# Fitting a minibinder to acylphosphatase

How do you grip a greasy patch that has polar groups all around it? At this site on a gammaproteobacterial acylphosphatase, a helix presents tryptophan, isoleucine and alanine among charged and amide side chains, with strands running alongside. A binder has to cover the nonpolar surface without stripping water from polar groups it cannot satisfy.

Our binder has 87 residues and meets the site with its first and third helices. Every structure and binding effect here is computed, not measured.

Target sequence: MKVCGLRVVGCVQGVGFRLATQDKARALGVLGWVRNLADGSVEVRARGPSQSVDQLIAWLWQGPPTAKVHAVQETDSAGDDYSGREAFVIR

Starting binder: SPEMNEIIKNTMAKNFAGSPKLAKLGEEMAEAMKKVEPSDALRAFSKVMTAHHEIFKAGDPKESEKEKEKKLAKKIKKAIKKLKKLQ

Predicted starting complex, target first:
Amino acid sequence: MKVCGLRVVGCVQGVGFRLATQDKARALGVLGWVRNLADGSVEVRARGPSQSVDQLIAWLWQGPPTAKVHAVQETDSAGDDYSGREAFVIR
Amino acid sequence: SPEMNEIIKNTMAKNFAGSPKLAKLGEEMAEAMKKVEPSDALRAFSKVMTAHHEIFKAGDPKESEKEKEKKLAKKIKKAIKKLKKLQ
């Protein structure tokens, strides 16, 4: 099991990024959530099998075709609540 | 996984297309990543792509494109060497 927080930087809002992330995470069996941040980036919290979480992280560097991802940064998620979720959701 | 390797290869190819030197190194790195554990490949990829962002997007605007290219090429070469040691 791997738990991580991520910030996706680039042209990533208004391009279907959150819906695409939800679809990819659900296909991988990864739990957590995705949301837009006020600075134009996208925040992701992910929990699941290490291989599945790693595949999601690699995919975030690509994103949907309409996005332009500049960076995927690991964030400190030690205090964040990942527990209790049955699926990956948009917040 | 084959899907993860393809995503990594395509991402590097897209971001390095403007420099034949970086594109060649990216292809070499992608081949080296196929021969290590997926978590090691992702770590190396993430380090190189983070360096790309720090050098080209967040870096010193006074640095020339050639200086930025040289800095990233050094990072990619270091990553390739490390990947080959892990094989």

Each candidate is made from the current lead and compared with it, beginning with the starting binder.

## Candidate 1

In the binder's first helix, Ile7 rests against target Trp59 and Gln62. Is p.Ile7Ala likely to make the binder stickier? No, it is predicted to be far less sticky.

Ala7 only grazes target Ala58 and Gln62, although binder Thr11 gains contact with target Trp61. A methyl group is probably too small for this space, and Ile7 stays.

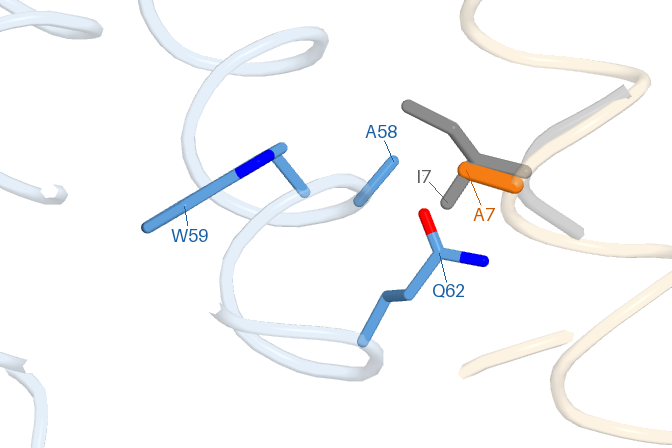
The p.Ile7Ala change near target Ala58, Trp59 and Gln62, with the old side chain gray, the new one orange and target residues blue. In every panel, a dashed line is a polar contact in that particular model; the description keeps to bonds found in a majority of the models.

## Candidate 2

On the same helix, binder Glu3 forms a salt bridge with target Lys24, and binder Ile8 brushes target Ala58. Should p.Glu3Phe + p.Ile8Lys go into the affinity-maturation round? No; the pair seems to undermine predicted binding severely.

The complex cannot be modelled reliably, so the new contacts are unknown. Losing the salt bridge may hurt, but neither change can be blamed individually.

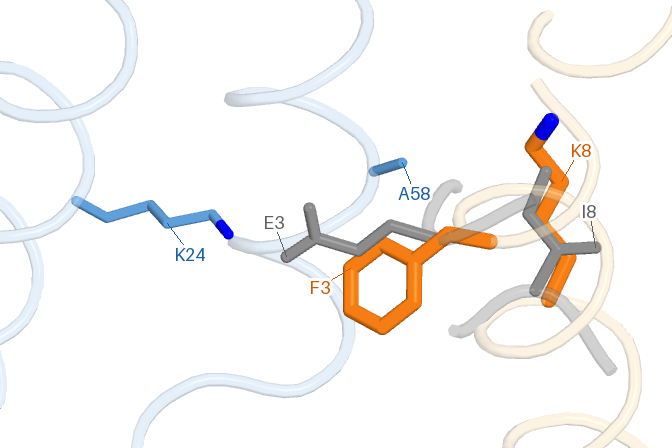
The p.Glu3Phe + p.Ile8Lys changes beside target Lys24 and Ala58.

## Candidate 3

His53, in the binder's third helix, touches Ala71 on a target strand. Keep or toss p.His53Tyr? Keep; predicted binding improves, and this becomes the current lead.

Tyr53 retains target Ala71 and also reaches Val9 and His70. Its larger ring probably covers more of the strand surface.

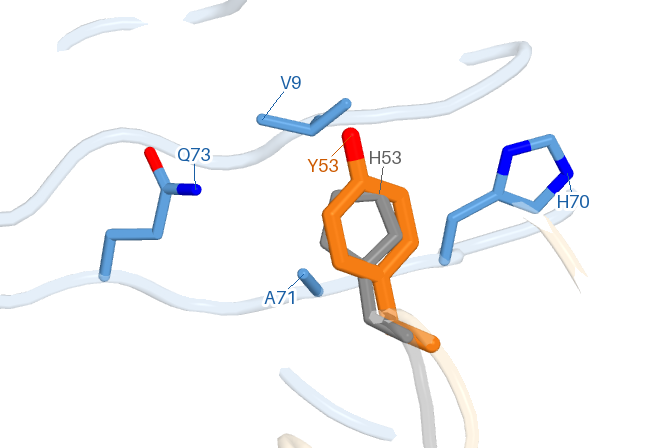
The p.His53Tyr change with target Val9, His70, Ala71 and Gln73.

## Candidate 4

In the first helix, binder Ile8 skims target Ala58, while binder Thr11 leans on target Trp61. Is p.Ile8Trp + p.Thr11Tyr likely to add stickiness? No, the expected grip is much weaker, and the pair is dropped.

Neither new ring holds a steady contact. Binder Ser1 and Met4 lose target Gln55, and binder Tyr53 loses target Val9, suggesting that the combined bulk shifts the binder.

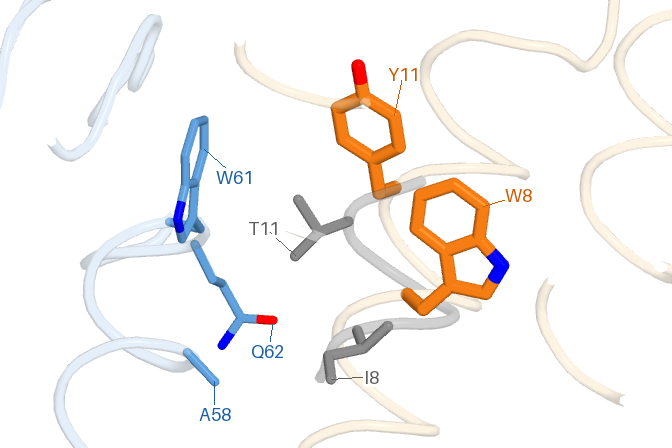
The p.Ile8Trp + p.Thr11Tyr changes near target Ala58, Trp61 and Gln62.

## Candidate 5

Binder Tyr53 spans target Val9, His70 and Ala71. Does p.Tyr53Asn belong in affinity maturation? No; it appears to weaken computed binding greatly.

Asn53 touches target His70 and hydrogen-bonds to its backbone, but gives up Val9 and Ala71. Binder Ser1 also loses its hydrogen bond to target Gln55. The new polar contact seems a poor trade for a broad ring.

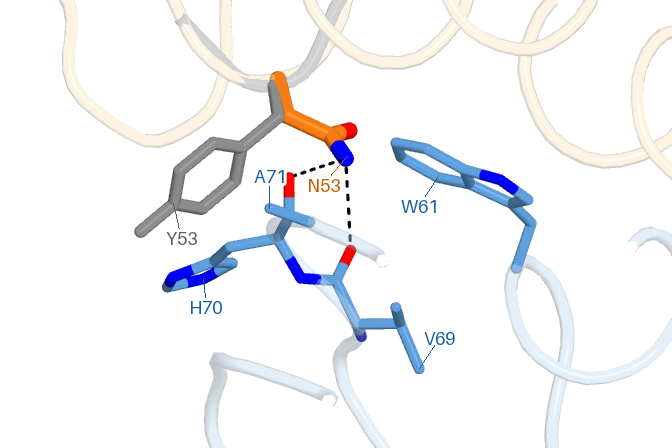
The p.Tyr53Asn change, with the old binder overlaid on the new pose, near target Trp61, Val69, His70 and Ala71.

## Candidate 6

Binder Lys57, in the third helix, lies against target His70 and near the like charge of target Lys68. Is p.Lys57Thr one to keep or toss? Either; modelled binding is about the same, and the current lead stands.

Thr57 removes the charge but scarcely reaches target His70, so reduced repulsion and lost packing may cancel.

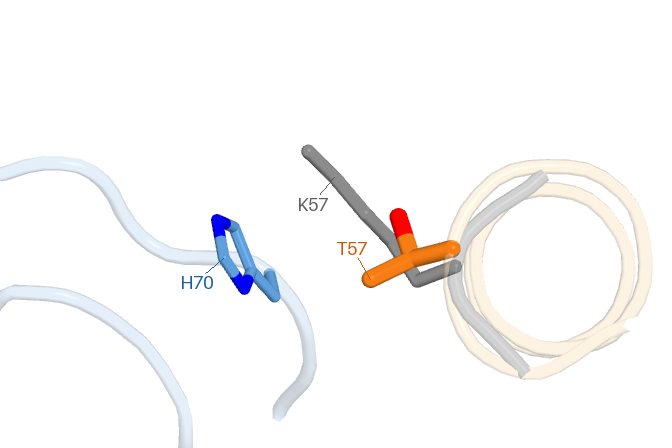
The p.Lys57Thr change beside target His70.

## Candidate 7

Binder Thr11 meets target Trp61, and the third helix's Leu42 nestles against target Asp54, Ile57 and Ala58. Is p.Thr11Ile + p.Leu42Val likely to make a stickier binder? No, it is predicted to be less sticky, so neither change advances.

Ile11 adds contact with target Gln62, but Val42 loses target Ala58. Binder Met4 and Ile7 lose target Ala58 and Gln62, respectively. The shorter valine may leave a gap, though its effect is not isolated.

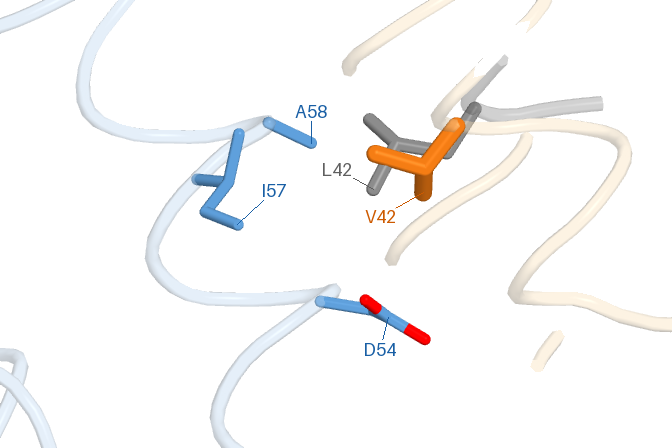
The p.Leu42Val change with target Asp54, Ile57 and Ala58.

## Candidate 8

Met49, in the binder's third helix, sits against target Trp61. Should p.Met49Ile enter the maturation round? No; it seems to cut predicted binding sharply.

Ile49 still touches target Trp61, while binder Ser1 and Met4 lose target Gln55. The local contacts do not explain so large a drop. Perhaps branched isoleucine adapts to the ring less well than flexible methionine.

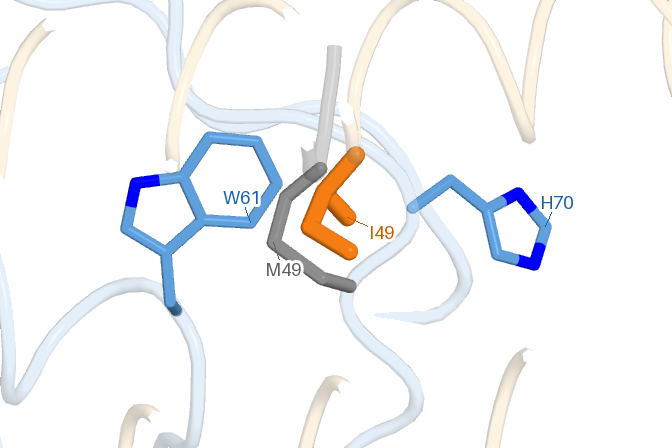
The p.Met49Ile change near target Trp61 and His70.

## Candidate 9

One turn away, binder Phe45 also presses on target Trp61. Keep or toss p.Phe45Tyr? Toss; computed binding worsens.

Tyr45 holds target Trp61 and adds Ala58, while binder Met4 loses target Gln55. The added hydroxyl may be costly to bury in nonpolar surroundings.

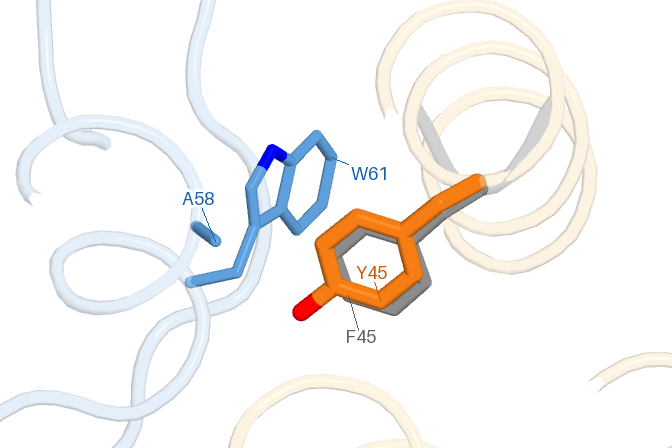
The p.Phe45Tyr change beside target Ala58 and Trp61.

## Candidate 10

Binder Leu42 covers target Asp54, Ile57 and Ala58. Is p.Leu42Glu likely to increase stickiness? No, weaker binding is expected, and leucine stays.

Glu42 loses target Ala58 and puts a negative charge near target Asp54. Other contacts reshuffle: binder Glu3 and Ser46 gain hydrogen bonds, Ser1 loses its own, and Tyr53 leaves target Val9. Charge repulsion and poorer nonpolar cover probably outweigh the gains.

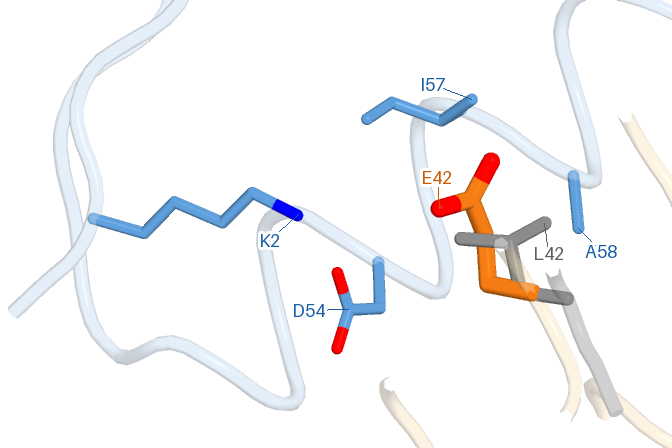
The p.Leu42Glu change among target Lys2, Asp54, Ile57 and Ala58.

## Candidate 11

Ser1, in the binder's opening loop, hydrogen-bonds to target Gln55. Should p.Ser1Glu go into affinity maturation? It is optional; predicted binding seems essentially unaffected, and the current lead keeps serine.

Glu1 rests against target Gln55 without the hydrogen bond. At a chain end, where water competes readily, that bond may be worth little.

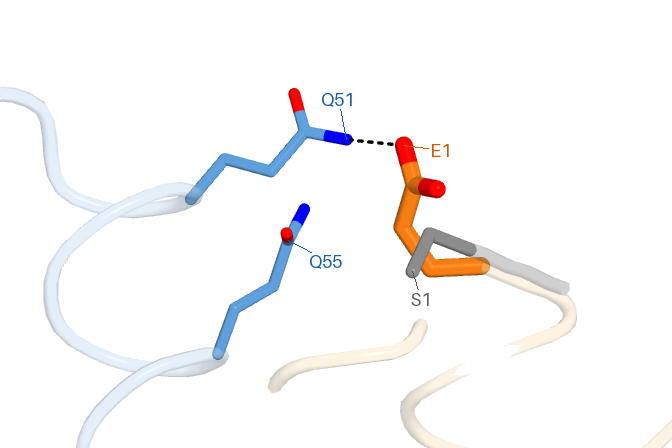
The p.Ser1Glu change near target Gln51 and Gln55.

## Candidate 12

Ser46, in the binder's third helix, makes only glancing contact with target Trp61. Do we keep or toss p.Ser46Tyr? Toss; modelled binding is far worse.

Tyr46 reaches target Ile57 and Trp61, but binder Leu42 loses target Ile57 and Ala58. The rigid ring appears to crowd out a useful neighbor.

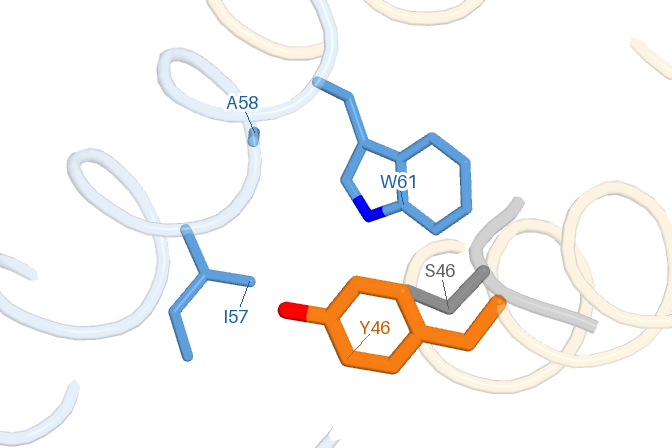
The p.Ser46Tyr change with target Ile57, Ala58 and Trp61.

## Candidate 13

Binder Ser46 again starts just within reach of target Trp61. Is p.Ser46Met likely to make the binder stickier? Yes, it is predicted to be stickier and becomes the current lead.

Met46 settles against target Ile57, and binder Leu42 keeps its contacts, although binder Met4 loses target Gln55. A flexible nonpolar chain plausibly fills space that serine leaves empty and tyrosine overfills.

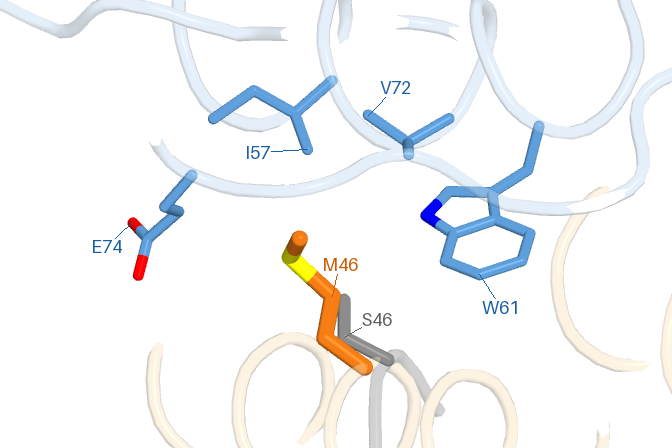
The p.Ser46Met change near target Ile57, Trp61, Val72 and Glu74.

## Candidate 14

Binder Ile7 contacts target Trp59 and Gln62. Should p.Ile7Asn join the maturation round? It is optional; computed binding seems about level, so Ile7 remains.

Asn7 lies against target Ala58 and Gln62. Among other shifts, binder Thr11 engages target Trp61 and hydrogen-bonds to Gln62. Given alanine's result in an earlier lead, adequate size may matter more here than greasiness.

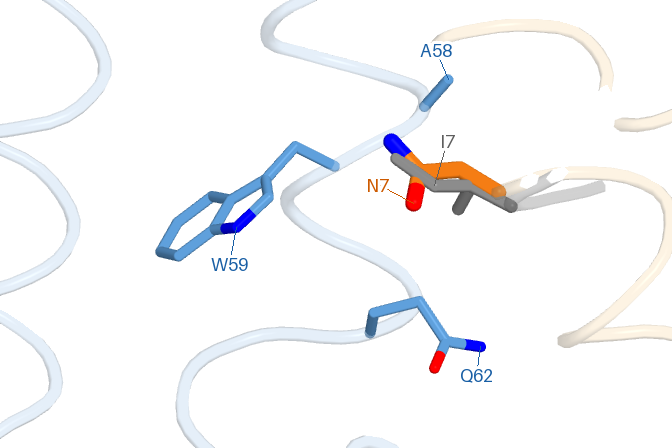
The p.Ile7Asn change beside target Ala58, Trp59 and Gln62.

## Candidate 15

Binder Met4, in the first helix, touches target Asp54 and Ala58, while binder Tyr53 covers target Val9, His70 and Ala71. Keep or toss p.Met4Leu + p.Tyr53His? Toss; predicted binding falls steeply.

Leu4 preserves methionine's contacts, but His53 retains only target Ala71. Candidate 3 suggests that losing tyrosine explains some of the drop, though leucine may contribute too.

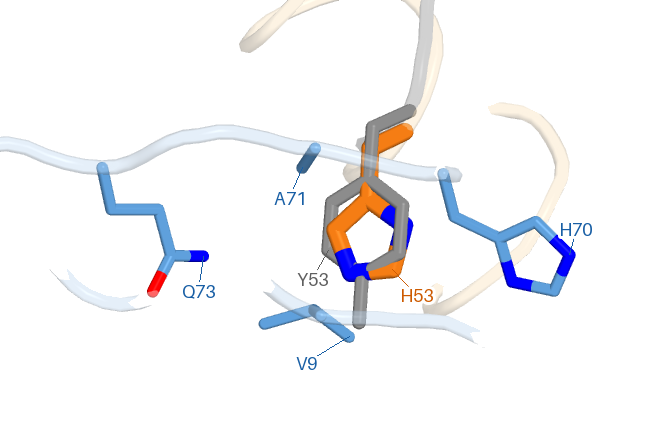
The p.Tyr53His change with target Val9, His70, Ala71 and Gln73.

## Candidate 16

In the current lead, binder Ile8 has no lasting target contact, and Thr11 only brushes target Trp61. Is p.Ile8Met + p.Thr11Val likely to add stickiness? Yes, tighter binding is predicted, and both changes are carried forward.

Val11 fits against target Trp61 and Gln62, while Met8 grazes target Ala58. Binder Met4 and Lys57 regain target Gln55 and His70, respectively. Swapping threonine's hydroxyl for a methyl may suit the tryptophan, but neither change is tested alone.

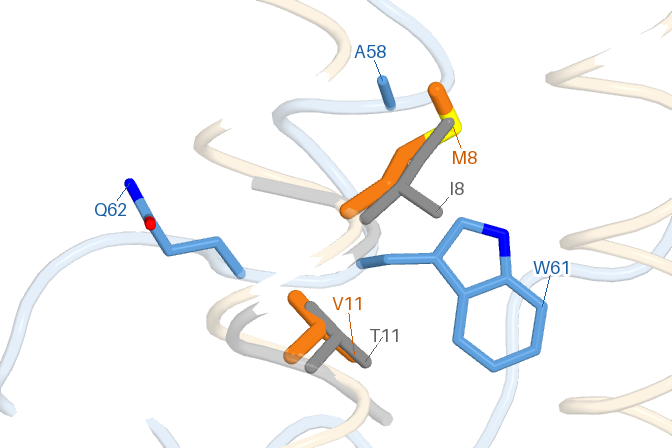
The p.Ile8Met + p.Thr11Val changes near target Ala58, Trp61 and Gln62.

## What this target wants

Candidate 16 is the best overall, carrying p.Ile8Met + p.Thr11Val + p.Ser46Met + p.His53Tyr. It is predicted to bind far better than the start, with a confidently modelled interface.

Final binder: SPEMNEIMKNVMAKNFAGSPKLAKLGEEMAEAMKKVEPSDALRAFMKVMTAHYEIFKAGDPKESEKEKEKKLAKKIKKAIKKLKKLQ

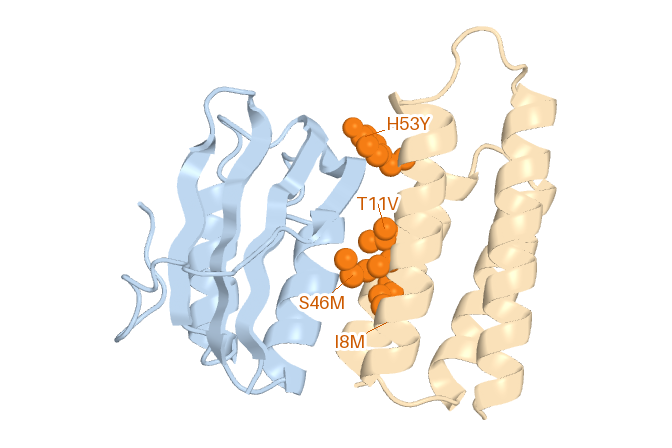
The whole final complex, with the target pale blue, the binder pale orange and side chains that differ from the start as orange spheres.

The predictions favor a close nonpolar fit around target Trp61, supplied by binder Val11, Phe45 and Met49. Next to it, binder Leu42 and flexible Met46 cover target Ile57, while binder Met4 and Leu42 cover target Asp54 and Ala58. On the target's strands, tyrosine at binder position 53 is favored over histidine or asparagine.

At the rim, binder position 7 seems to need more than a methyl group, with isoleucine or asparagine both serving. Binder Glu3 keeps its salt bridge to target Lys24, though its value is never isolated, and binder positions 1 and 57 tolerate the changes tried.

The predictions argue against an acid at binder position 42, a hydroxyl on the ring at 45, a bulky ring at 46, isoleucine at 49, and large aromatics together at 8 and 11. Overall, they favor side chains that extend nonpolar cover while leaving the central contacts in place.